The target was a DNA-binding transcriptional regulator of the MarR family, from Bacillota.

Target sequence: MKKENFSVEIVELERLLRWVSTSIKRKGREILSDFEITPPQFEALLYMIKEGELTISELSNKMFLACSTITDLVDRMEKNQLVERVRDSRDRRVVRIRVLEKGDKLIDEVLDARRAYLQEALSDINTEHKQMIIEALNAIHQRTGAECEFLIKE

Starting minibinder: DDEVIELFEEFMALFFAVMANNPDMSGEDRVMLVEIYEDADDIFIMIIEEDDSEDESDDSEFEIAYEEFLEYVRELKRFIRKWRRRRRRRRRRR

Folding the sequences together gives this model.
Amino acid sequence: MKKENFSVEIVELERLLRWVSTSIKRKGREILSDFEITPPQFEALLYMIKEGELTISELSNKMFLACSTITDLVDRMEKNQLVERVRDSRDRRVVRIRVLEKGDKLIDEVLDARRAYLQEALSDINTEHKQMIIEALNAIHQRTGAECEFLIKE
Amino acid sequence: DDEVIELFEEFMALFFAVMANNPDMSGEDRVMLVEIYEDADDIFIMIIEEDDSEDESDDSEFEIAYEEFLEYVRELKRFIRKWRRRRRRRRRRR
């Protein structure tokens, strides 16, 4: 089994993206623990805020989780008054999930907490270098963005 | 390096034992355990890759990665402990 030889830059990029991604994800879980919301619940809320009211099946497809798992997390979010089930206006047999005001507010607070962490973590990096990082990340995103269904790491 | 491998094997054994032996664990709890494990595995691979390279000048990156891995071990143990407490409360109905 022979492996391809990759440039030093590609090896380093894969390694750094992997490390940064896992580090930020772990910190995100730590931040979420103060808000009584789990990472999959937070992700589901983000999808619904961006795309509107979704069914269990639609969330299952977007998050790559079994429908039974999505049902469980929606049940917990509904019990915590973050979302509610509503009947589809065109087909009352279809049930969609709507984000409630408490859910919207919670998302804003979590995002602000994540930004505060990032601000502190990058506090000694000047604005010019932060802009360079933004440009590099945008370049990567643009070249991988058509496959954005991979927002969740596998 | 034998130390980190032993620690990862211990971590892996704990993860798989919890996943195999607790059919009453919710799907959401299983997803959270899997994510902790996968993140830790990614960091572990990075530690091993640094160890296999020629003696480099970047010992601080190895130490940072090792400390990050320890945080995942702690995170997994905390999650399991909290989950076990929730399970006990349900069984006691208090």

All structures and outcomes here were computed, so each verdict on binding is a model's prediction and not a measurement.

The first mutant carried E68L, in the binder's third helix, and its complex with the target was predicted to bind less tightly than the starting design's. E68 had formed a salt bridge with target R26, which leucine cannot make. The mutant had no reliable pose, so the lost charge pair was only a plausible cause. The starting sequence remained the working design.

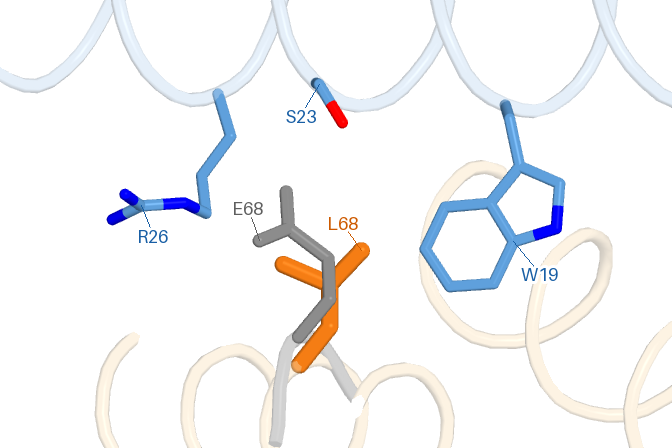
E68L near target W19, S23 and R26, with the old side chain in gray, the new one in orange and target residues in blue. Here and below, any dashes link polar atoms that lie close in one sampled model; the description keeps to bonds found in a majority of the models.

Against the working design, G27L with E75Y likely lost on binding, and by a wide margin. G27, in the second helix, had only grazed target T69, while E75, in the third, had lain against target R29 in a salt bridge. Added bulk at 27 or lost charge at 75 could have been responsible, but the model could not place the binder with confidence, and both were dropped.

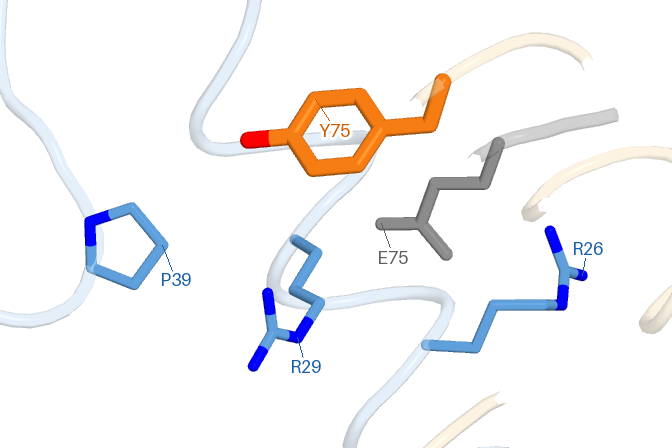
E75Y with target R26, R29 and P39.

I45V with Y72N seemed, in the prediction, not to matter for binding. Either residue at 45 only brushed target R18. Y72 had hydrogen-bonded to the backbone of target T22 and rested on R26, whereas asparagine bonded to R29 instead. Binder M32 also gained target P39, and binder I43 left target W19. These exchanges may have roughly cancelled, and the pair was not kept.

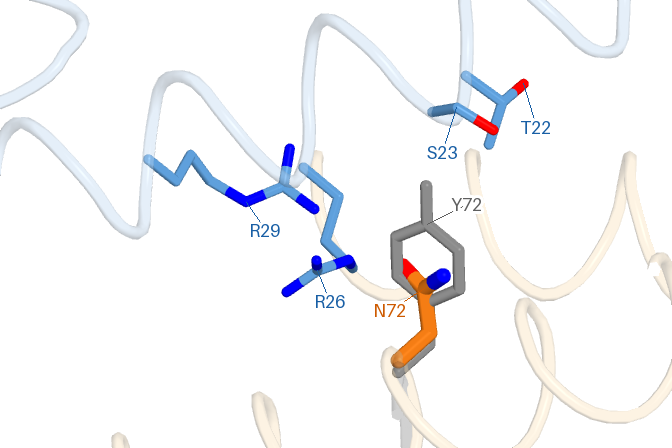
Y72N with target T22, S23, R26 and R29.

In the mutant combining E28V and E68L, the binder's predicted hold on the target was weaker. E28, in the second helix, had hydrogen-bonded to target T38 and Q41, paired with R76, and packed against T38, P40, L73 and R76. Valine can make none of those polar bonds. However, no dependable pose emerged, and E68L had already lost on its own, so the cost of E28V was unknown. Both were discarded.

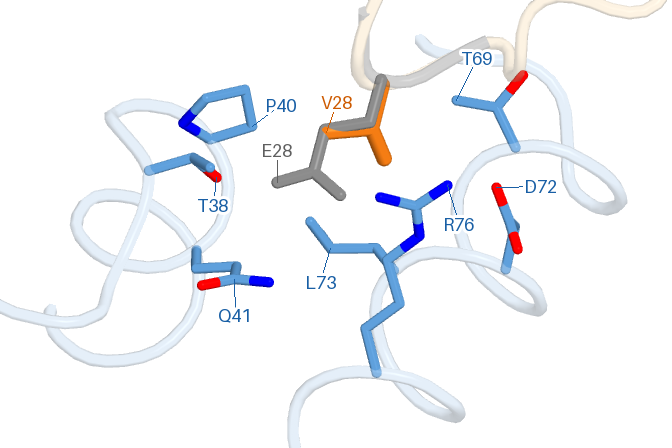
E28V among target T38, P40, Q41, L73 and R76.

One would have expected the E71D mutant to bind about as tightly as the working design. The glutamate, in the third helix, had leaned on target R26, and the shorter aspartate kept that contact while adding a salt bridge. The extra charge pair brought no evident benefit, perhaps because such pairs compete with water. E71 stayed.

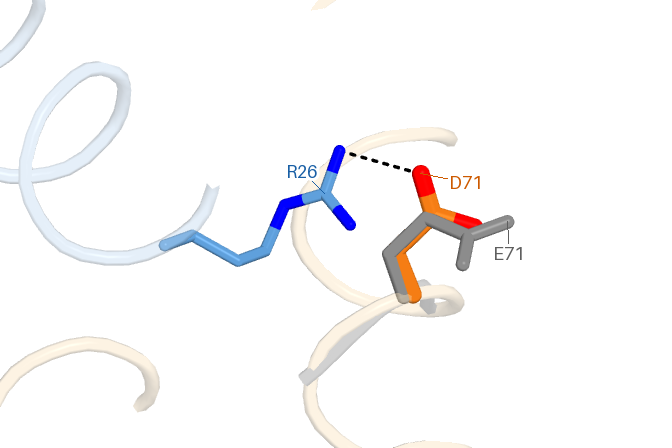
E71D beside target R26.

With V31A and Y72H, the modelled complex held together about as tightly as before. Alanine gave up most of the valine's contact with target L65, in a loop, and histidine stayed on target R26 but lost the bond to the T22 backbone. In possible compensation, binder E35 paired with target R29 and binder E68 reached W19, while binder M32 traded T38 for P39. Neither substitution was adopted.

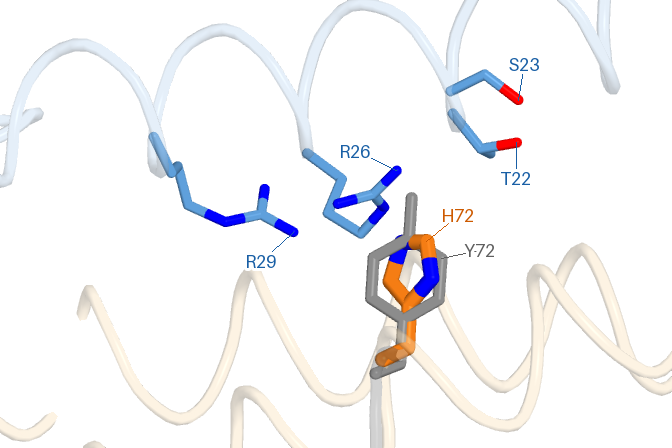
Y72H with target T22, S23, R26 and R29.

M46L with E71L likely won on binding against the working design. M46, in the second helix, had touched only target W19, but leucine packed against R15 and R18 as well. L71 lay on target R26 as the glutamate had, and binder M32 gained target P39. Leucine can suit such surroundings because arginine has a hydrocarbon stem below its charged tip. The broader contact at 46 was an appealing explanation, though neither substitution was tried alone. This mutant became the working design.

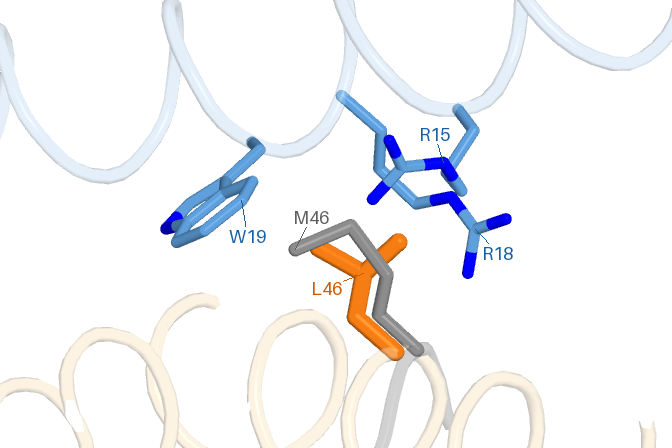
M46L against target R15, R18 and W19.

V31F appeared to make no difference to predicted binding. The ring kept the contact with target L65 and extended to P40. Elsewhere, binder M32, E35 and E68 picked up target R29, K25 and W19, respectively, but binder E28 lost its packing on Q41 and L73. The larger side chain may simply have redistributed the contacts, and valine was retained.

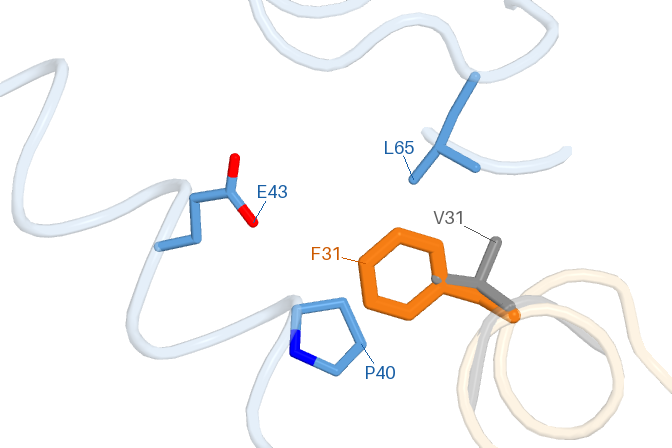
V31F with target P40, E43 and L65.

In the E50T mutant, the binder's computed hold on the target was essentially unchanged. Threonine, in the second helix, hardly reached target R15, with which the glutamate had formed a salt bridge, while binder E68 gained a hydrogen bond to target W19. The bridge looked dispensable, possibly because binder E61 also paired with R15. The working design stayed as it was.

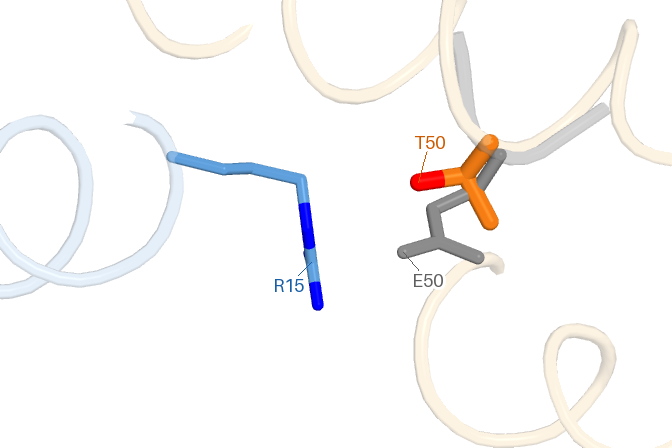
E50T near target R15.

The mutant with M32I and E35S was expected to bind the target more tightly than the working design. Isoleucine covered the same patch as methionine, target T38, P39 and P40, with a less flexible side chain. E35 had only skimmed target K25, R29 and P39, whereas the small serine hydrogen-bonded to R29. Binder E68 also bonded to target W19. Firmer packing or the new bonds could have supplied the gain, and the two substitutions were carried forward together.

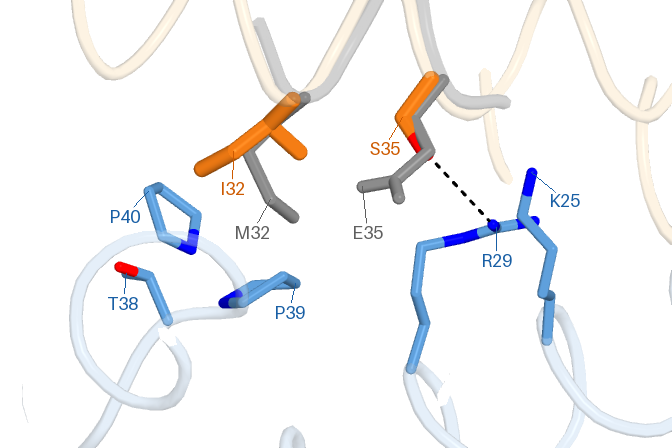
M32I and E35S with target K25, R29, T38, P39 and P40.

The complex with the A65L mutant was predicted to be tighter than the working design's. This position in the binder's third helix packed on target W19 both before and after, and leucine presumably buried more of the indole ring than a methyl group could. The gain came even though binder E50 lost its salt bridge to target R15. A65L joined the working design.

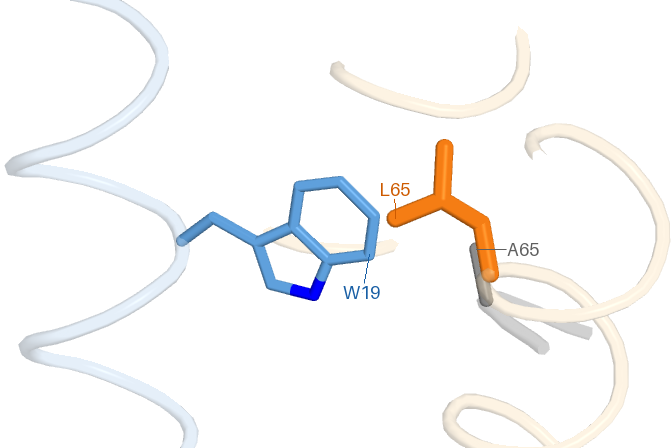
A65L against target W19.

Set against the working design, E28D with E61D likely lost on binding. D61 preserved the glutamate's salt bridge to target R15 and its contact with W19. D28 still bonded to target Q41 and R76 and now touched L73, but it lost the hydrogen bond to T38 and the packing on T38, P40 and Q41. Binder Y72 also stopped packing on target T22, and new contacts from binder V31, D42 and E50 evidently did not compensate. Suspicion fell on the shortened residue 28, and neither substitution was kept.

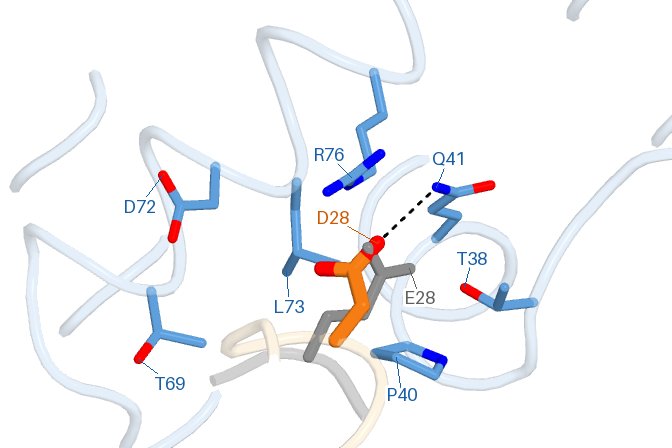
E28D among target T38, P40, Q41, L73 and R76.

D42T seemed to help binding in the model. In the working design this second-helix aspartate made only glancing contact with target T22, whereas threonine packed against target R18. Its methyl group may have suited the arginine's stem better than a carboxylate left without a partner. The substitution was carried forward.

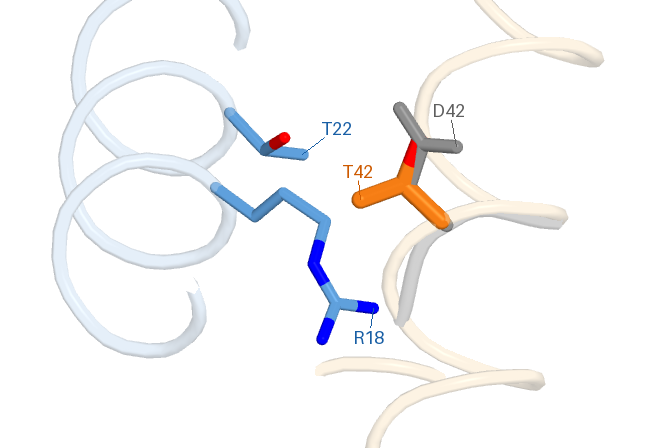
D42T with target R18 and T22.

With E28D alone, the binder's predicted grip on the target was weaker. This time aspartate kept the hydrogen bonds to target T38 and Q41, but it merely rested on R76, without a salt bridge, and no longer packed on T38, P40, Q41 or L73. Taken with the earlier pair, this suggested that the same charge on a shorter side chain could not span the whole site. E28 was retained.

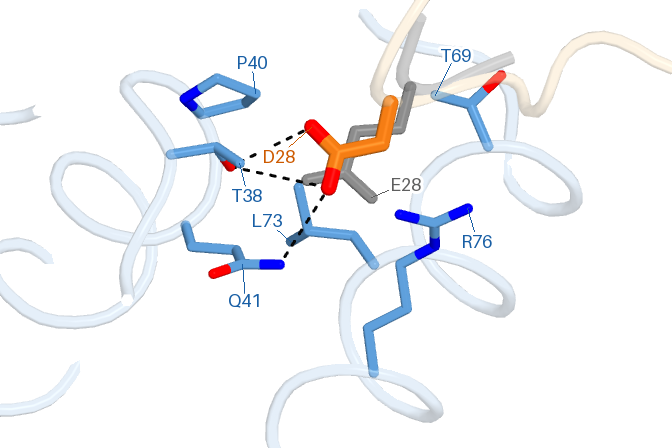
E28D with target T38, P40, Q41, T69, L73 and R76.

One would have expected R94Q to leave binding about where the working design had it. Neither arginine nor glutamine at the binder's C-terminus made lasting contact with the target, consistent with a position outside the interface. It was not adopted.

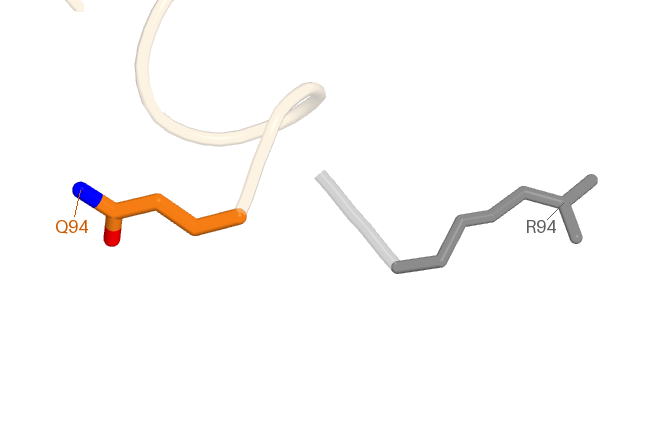
R94Q, with the old binder laid onto the new pose and no target residue near enough to draw.

The complex with the L46F mutant was predicted to bind far less tightly than the working design's. Phenylalanine touched the same target residues as leucine, R15, R18 and W19. Binder T42 gained target T22, but binder I64 came off W19 and binder D39 lost its packing on K25. The rigid ring may have crowded its neighbours, although these modest shifts did not fully explain so large a loss. Leucine stayed.

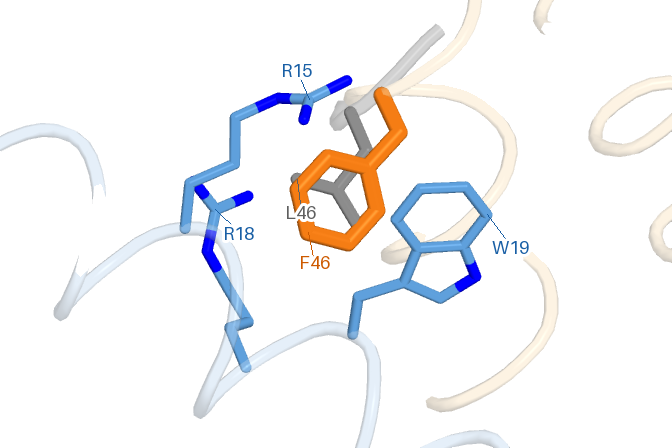
L46F against target R15, R18 and W19.

Compared with the working design, D39I with L65D likely lost heavily on binding. Binder D39, in the second helix, had formed salt bridges with target K25 and R29 and packed on T22 and K25, while binder L65 had covered target W19. The pair removed an acid from a basic patch and put one where a leucine had met an aromatic ring. Either could have been costly, but there was no trustworthy pose and neither was tested separately. Both were rejected.

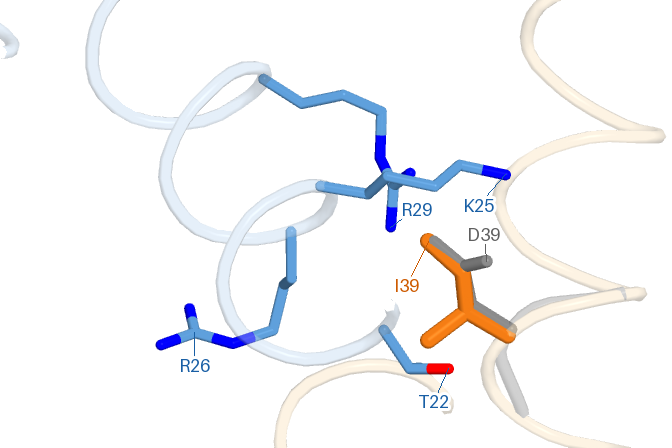
D39I near target T22, K25, R26 and R29, with the mutant laid onto the earlier design's pose.

The best design overall therefore carried M32I, E35S, D42T, M46L, A65L and E71L. It had a confidently modelled interface and was predicted to bind far better than the start.

Final sequence: DDEVIELFEEFMALFFAVMANNPDMSGEDRVILVSIYEDADTIFILIIEEDDSEDESDDSEFEILYEEFLLYVRELKRFIRKWRRRRRRRRRRR

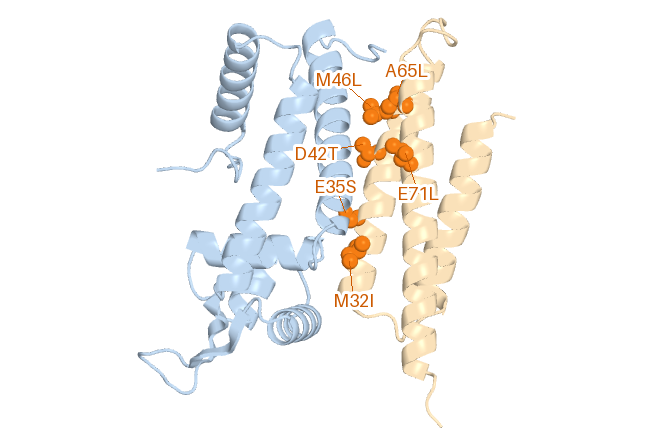
The final complex, with the target in pale blue, the binder in pale orange and side chains that differ from the start as orange spheres.

The predictions favored a binder whose second and third helices laid nonpolar groups on target W19 and the stems of nearby arginines. Binder L46, I64 and L65 surrounded the tryptophan, T42 met R18, and L71 lay on R26, while I32 covered target T38, P39 and P40. Size mattered: leucine beat alanine at 65, but phenylalanine fell far behind leucine at 46.

They also favored well-placed polar groups on this basic surface. The clearest case was a full-length glutamate at binder position 28, reaching target T38, Q41 and R76. Glutamate was also preferred to leucine at 68, where it ended up hydrogen-bonded to target W19 and S23. Binder D39 and E75 paired with the K25 and R29 patch and looked worth preserving, though each was changed only alongside another substitution. S35 bonded to target R29, and E49 and E61 paired with R18 and R15 without their charges being tested.

Binder positions 31, 45, 50, 72 and 94 tolerated the substitutions tried, with no predicted gain. The changes to avoid were shortening E28, putting leucine at 68 or phenylalanine at 46, and the combinations G27L with E75Y and D39I with L65D.